Researcher: A lone glutamate stands out among the arginines of this site, on a DUF4224 domain-containing protein from Betaproteobacteria.

The target sequence is MNPTLTASELEAITGYRTPSRQLQTLHDRGFTRAYRNRLGEVVLERPHYDAVCRGEYARTNQTRPTVNTTFLRRAA

The starting minibinder is SNDEEEDERDIAAMSEATMVRNFQYNLGRVLLAGGSGSRETLDRARIVRNVGRILRRRFPELFAEVRRAVVAAVAAQ

Predicted structure:
Amino acid sequence: MNPTLTASELEAITGYRTPSRQLQTLHDRGFTRAYRNRLGEVVLERPHYDAVCRGEYARTNQTRPTVNTTFLRRAA
Amino acid sequence: SNDEEEDERDIAAMSEATMVRNFQYNLGRVLLAGGSGSRETLDRARIVRNVGRILRRRFPELFAEVRRAVVAAVAAQ
């Protein structure tokens, strides 16, 4: 299993081939950990994708961002 | 450079919540890497620097709070 989503998966999920539009789409959908590497390619970690899709990560009712360091726990 | 300009455009499209969550996660990953020069760590460090610069400019108190909290959490590992 690939640790990050493939280019084909990113295109399928976002509907775009353009990395900037892919990234904006992902951020808008709650995939806040997504970033572009120095080749300009979007990086989205599969565990993050899975967690957001299951609703385990997104808390969208916050009016102000709060610090959350739970991703630093051991066991993934 | 073109890379910095592209990062600034990407960050300008981020909500405040996205900036904070992106910054705290990637900073934590960079600190846990312990000075590794891996391609992934260098890419995350670039994003941390660029998001952090904008977050500090726009929300300086929030920036300091988030940075302090992540540093403390990594040290407690």
């Amino acid at each position: 299993m690939n640790p990050t989503l493939t280019a084909s998966e990113l295109e399928a999920i976002t509907g775009y081939r353009t990395p900037s539009r892919q990234l904006q789409t992902l951020h808008d959908r709650g995939f806040t950990r997504a970033y572009r590497n120095r080749l300009g390619e979007v990086v989205l970690e599969r565990p993050h994708y899975d967690a957001v899709c299951r609703g385990e990560y997104a808390r969208t009712n916050q009016t102000r961002p709060t610090v959350n360091t739970t991703f630093l726990r051991r066991a993934a | 450079s073109n890379d910095e300009e592209e990062d600034e455009r990407d960050i300008a499209a981020m909500s405040e919540a996205t900036m904070v969550r992106n910054f705290q996660y990637n900073l934590g990953r960079v600190l846990l890497a312990g000075g590794s020069g891996s391609r992934e760590t260098l890419d995350r460090a670039r994003i941390v620097r660029n998001v952090g610069r904008i977050l500090r400019r726009r929300f300086p108190e929030l920036f300091a709070e988030v940075r302090r909290a992540v540093v403390a959490a990594v040290a407690a590992q």

Modeller: That is target Glu45, which meets binder Tyr25, Arg29 and Arg44. All structures and binding effects here are computed, with no experimental measurement behind them.

Researcher: What happens when binder Asp43 goes to Phe? It lies against target Asn37 and Arg38, hydrogen bonding to the latter's backbone.

Modeller: Computed binding goes down sharply, and no reliable pose emerges. A bulky ring probably suits this polar spot poorly. The start remains the working design.

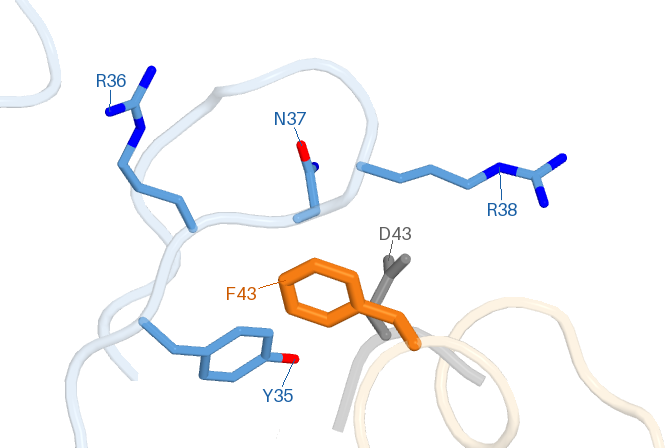
Asp43 to Phe overlaid on the earlier pose near target Asn37 and Arg38, with the old side chain gray, the new orange and the target blue. The close-ups each come from a single predicted structure, whose polar contacts are dashed; the text goes by what most predictions agree on, which may be fewer bonds.

Researcher: And Glu40 to Asp, in the binder's third helix? The glutamate sits near target Glu45.

Modeller: The mutant comes out ahead in the prediction and becomes the working design. Asp40 only grazes target Tyr35, so the shorter side chain likely helps by easing repulsion from Glu45.

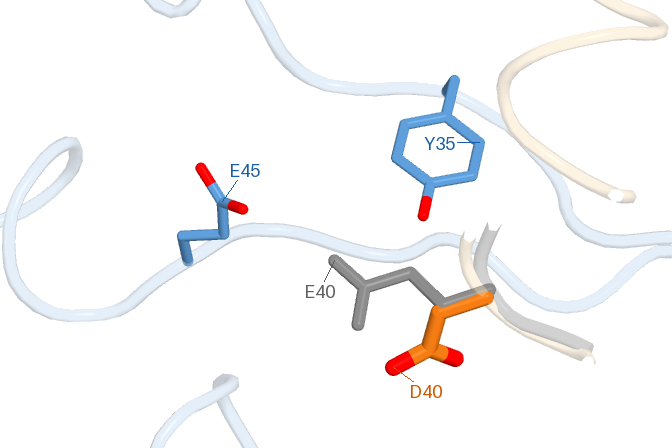
Glu40 to Asp, with target Tyr35 and Glu45.

Researcher: Take Asp40 to Asn with Asp43 to Gln. Besides its earlier contacts, Asp43 now has a salt bridge to target Arg38.

Modeller: That pair falls far behind in the prediction, without a dependable pose. Losing negative charge beside an arginine may hurt, but the mutations can't be judged separately.

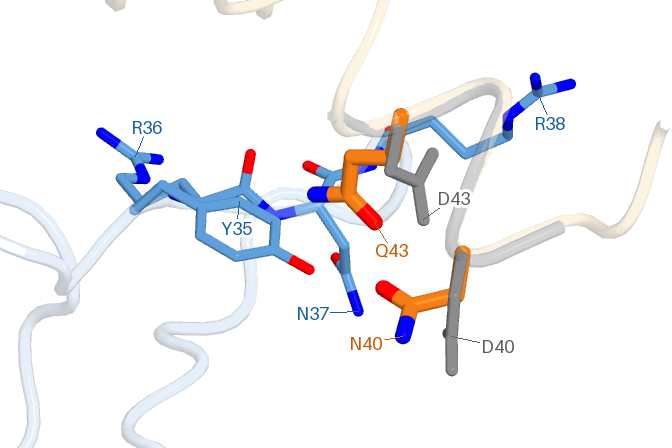
Asp40 to Asn and Asp43 to Gln overlaid on the earlier pose, near target Tyr35 and Arg38.

Researcher: What about Arg21 to Asp, in the second helix? The arginine rests on target Thr32 and Thr60.

Modeller: Computed binding goes down, so Arg21 stays. The aspartate hydrogen bonds to target Thr32 and Tyr57 and forms a salt bridge with Arg33. These attractive contacts don't explain the decline.

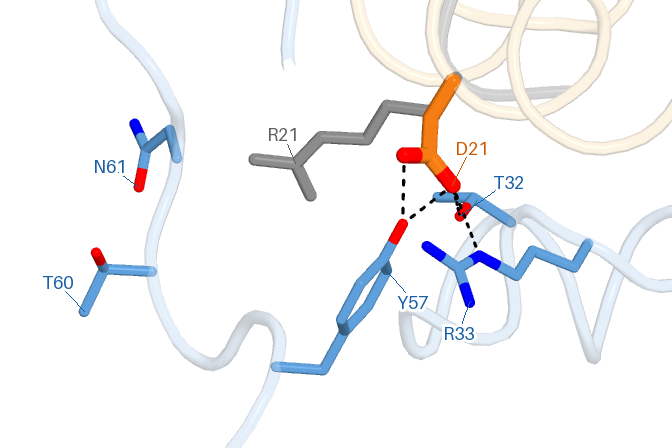
Arg21 to Asp, with target Thr32, Arg33, Tyr57 and Thr60.

Researcher: Binder Asn22 hydrogen bonds to the backbone of target Thr32 and Ala34. How does Asn22 to Ser fare?

Modeller: It comes out far behind in the prediction, with its placement uncertain. Asparagine's amide can both donate and accept hydrogen bonds, and serine is probably too short to span the same partners.

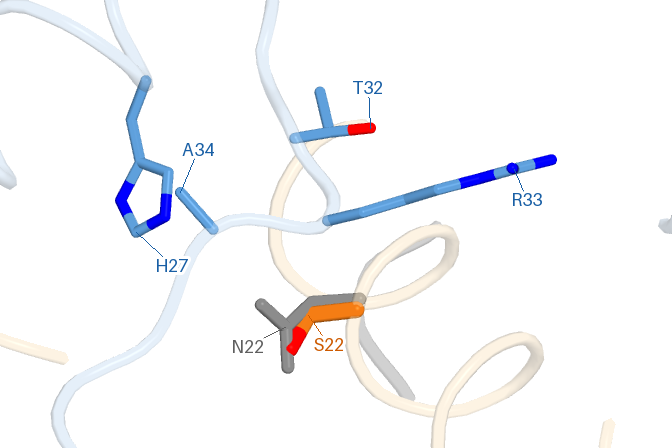
Asn22 to Ser overlaid on the earlier pose, near target Thr32 and Ala34.

Researcher: Consider Arg39 to Tyr with Ile47 to Leu. Arg39 is near the like-charged target Arg38, and Ile47 leans on target Tyr35.

Modeller: Computed binding drops steeply. Tyr39 skims Arg38 and Leu47 still meets Tyr35, but the pose shifts, and binder Asn22 loses its bond to target Ala34. Either mutation could be responsible.

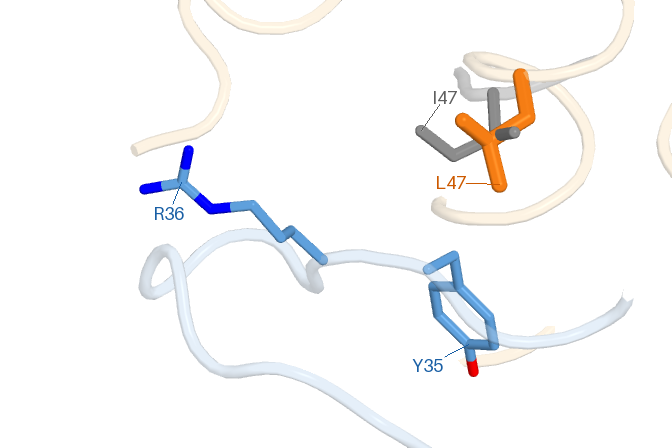
Ile47 to Leu, with target Tyr35 and Arg36.

Researcher: And Ala17 to Trp, where the alanine just brushes target Pro65?

Modeller: The prediction is about level, so Ala17 stays. The ring spreads over target Gly30, Thr32, Arg59 and Pro65, while binder Glu65 leaves target Val67. More contact need not mean a gain.

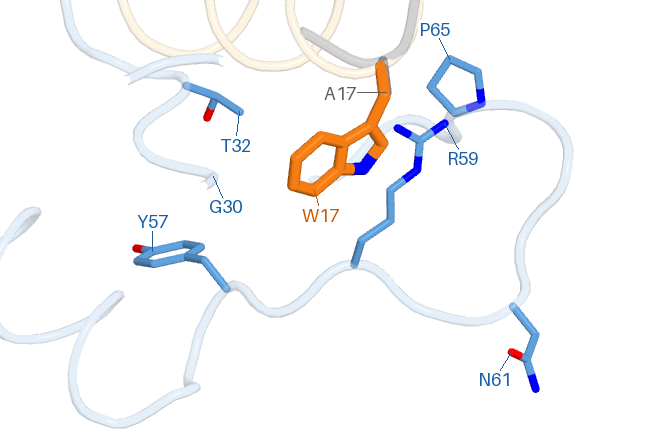
Ala17 to Trp, with target Gly30, Thr32, Arg59 and Pro65.

Researcher: Suppose Asn22 to Trp comes with Ile47 to Asp, changing the residues that meet the target backbone and Tyr35.

Modeller: The mutant lands far behind in the prediction, and no convincing pose forms. Tryptophan probably can't reproduce the amide's bonds, which would fit the serine result, though Asp47 may also contribute.

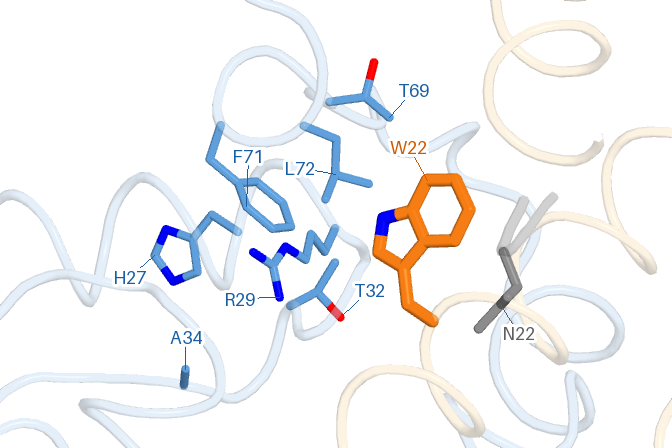
Asn22 to Trp, with target residues including Thr32 and Ala34.

Researcher: What of Arg21 to Asp together with Ile47 to Gln? The old residues touch target Thr32 and Thr60, and Tyr35, respectively.

Modeller: Computed binding goes up, and both mutations enter the working design. Asp21 again engages Thr32, Tyr57 and Arg33, and Gln47 lies against Tyr35. Binder Glu6 and Asp10 gain hydrogen bonds to target Ser20, while binder Arg46 loses its bonds to the target backbone. Since Asp21 alone falls behind, Gln47 makes the difference in this pairing, perhaps by letting the helices settle differently.

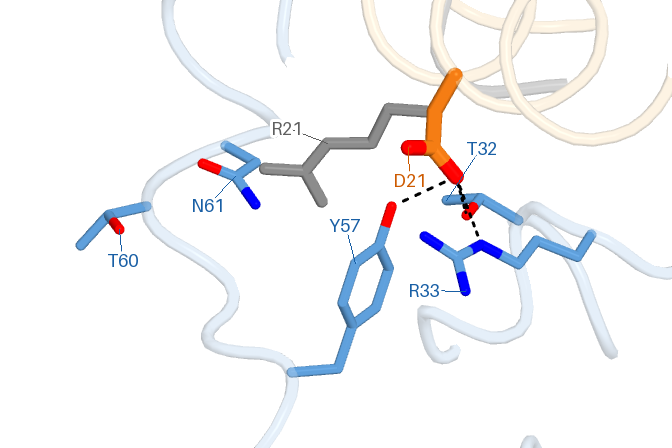
Arg21 to Asp, with target Thr32, Arg33 and Tyr57.

Researcher: Then Gln47 to Lys, at that same contact with target Tyr35?

Modeller: Here computed binding goes down a long way. Lysine still reaches Tyr35, but the bonds to target Ser20 disappear. Positive charge near target Arg36 may unsettle the arrangement.

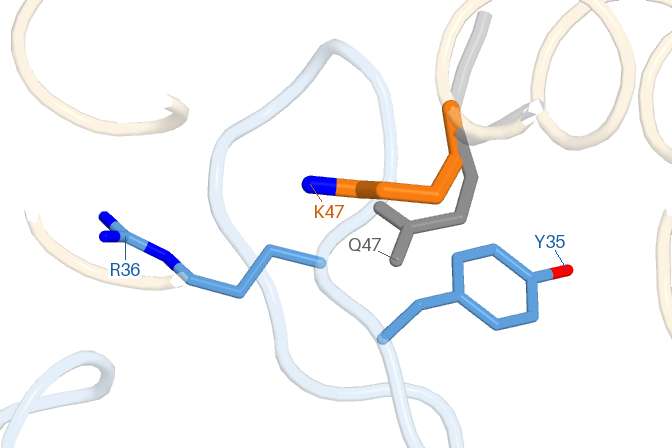
Gln47 to Lys, with target Tyr35 and Arg36.

Researcher: How about Glu6 to Asn with Arg29 to Met? Glu6 bonds to target Ser20 and pairs with Arg36, while Arg29 pairs with target Glu45.

Modeller: The prediction puts this mutant far behind. Asn6 scarcely reaches Arg36, and Met29 finds no lasting partner. The lost salt bridges are a plausible cause, though their shares are unknown.

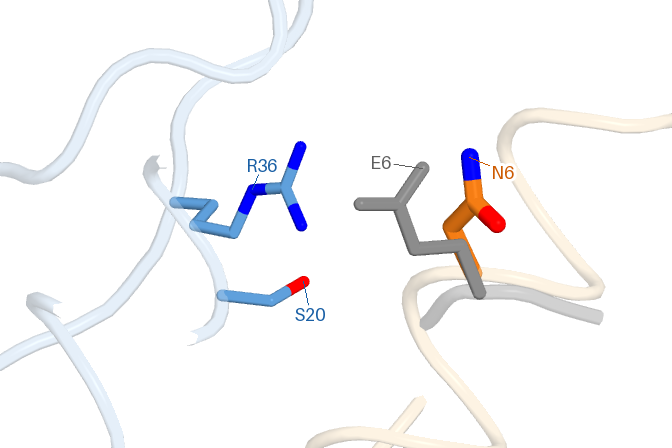
Glu6 to Asn, with target Ser20 and Arg36.

Researcher: And Glu16 to Tyr with Arg46 to Asp? They rest on target Pro65 and Arg38, respectively.

Modeller: Computed binding falls heavily. Tyr16 keeps the proline contact and Asp46 adds a salt bridge to Arg38, so the contacts leave the loss unexplained.

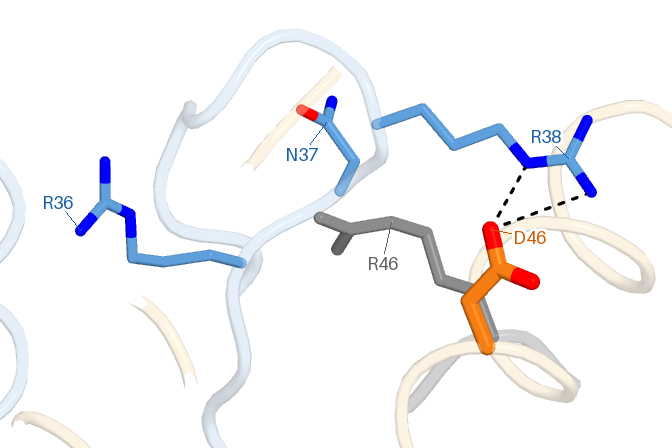
Arg46 to Asp, with target Arg36, Asn37 and Arg38.

Researcher: Binder Leu62, in the fourth helix, also touches target Pro65. What does Leu62 to Val do?

Modeller: Computed binding holds roughly steady, and Leu62 stays. Valine loses touch with the target, as binder Val20 does with Pro65, suggesting that this packing matters little.

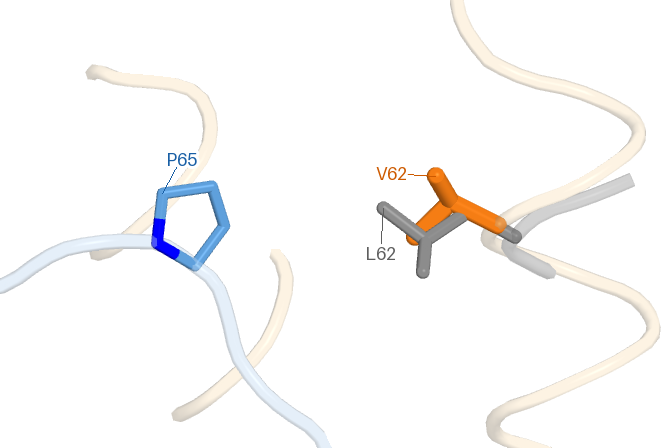
Leu62 to Val, with target Pro65.

Researcher: Take Glu16 to Tyr, beside target Pro65, with Arg44 to Leu. Arg44 has a salt bridge to target Glu45.

Modeller: That comes out far behind in the prediction. Tyr16 stays on Pro65 and Leu44 meets target Tyr35, but both residue 44 and binder Tyr25 lose Glu45. Disrupting that cluster is probably costly, though Tyr16, present in both losing pairs, is also suspect.

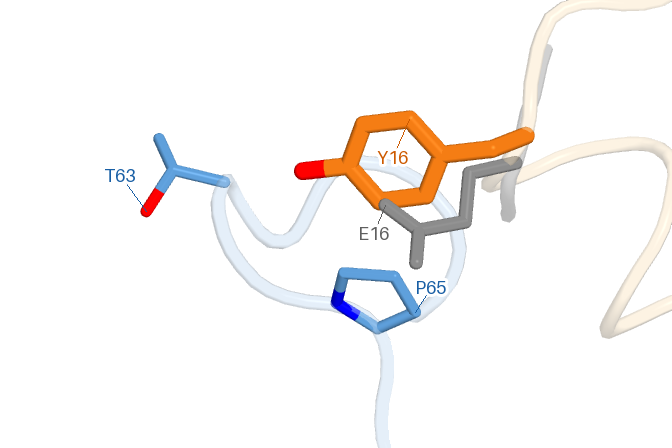
Glu16 to Tyr, with target Thr63 and Pro65.

Researcher: What about Asn26 to His? The asparagine makes only glancing contact with target Arg33 and Tyr35.

Modeller: It comes out ahead in the prediction and joins the working design. Histidine hydrogen bonds to the Arg33 backbone and sits against Tyr35. Its polar ring seems suited to doing both jobs.

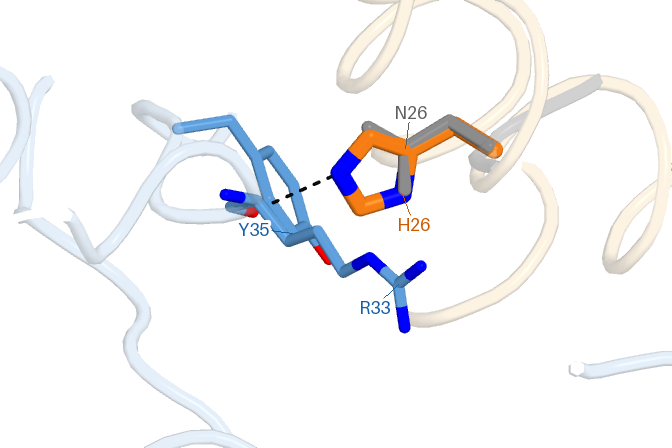
Asn26 to His, with target Arg33 and Tyr35.

Researcher: And Glu6 to Gln, where the glutamate engages target Ser20 and Arg36?

Modeller: Computed binding is essentially unchanged, so Glu6 stays. Glutamine keeps the Ser20 bond without the salt bridge, while binder Gln24 and Ala69 pick up target Val67. Reach may matter more than charge here.

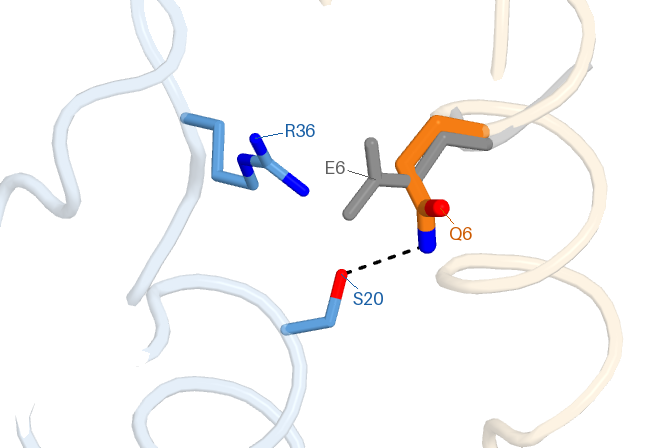
Glu6 to Gln, with target Ser20 and Arg36.

Researcher: Which design is best overall?

Modeller: The one carrying Arg21 to Asp, Asn26 to His, Glu40 to Asp and Ile47 to Gln. It comes out far ahead of the start in the prediction, with a confidently modelled interface.

Its sequence is SNDEEEDERDIAAMSEATMVDNFQYHLGRVLLAGGSGSRDTLDRARQVRNVGRILRRRFPELFAEVRRAVVAAVAAQ

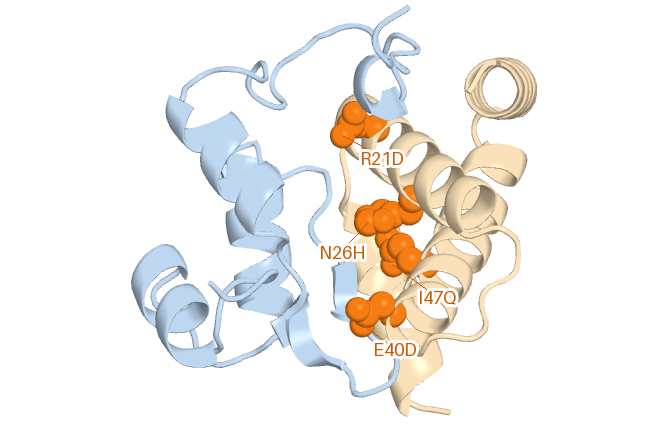
The final complex, with the target pale blue, the binder pale orange and the changed side chains as orange spheres.

Researcher: So what does this target want from a binder?

Modeller: The predictions favor polar side chains that fit the target from Thr32 to Arg38: Asn22 and His26 bonding to its backbone, Asp43 beside Arg38, and neutral Gln47 on Tyr35, together with Asp21 near Arg33. Binder Asp10 and a long polar residue at position 6 meet target Ser20. Around target Glu45, they favor the short Asp40 and keeping Tyr25, Arg29 and Arg44, although those arginines change only in paired mutations.

They argue against serine at binder position 22, phenylalanine at 43 and lysine at 47. Extra bulk near target Pro65 brings no predicted gain, and a new salt bridge alone is no assurance of one.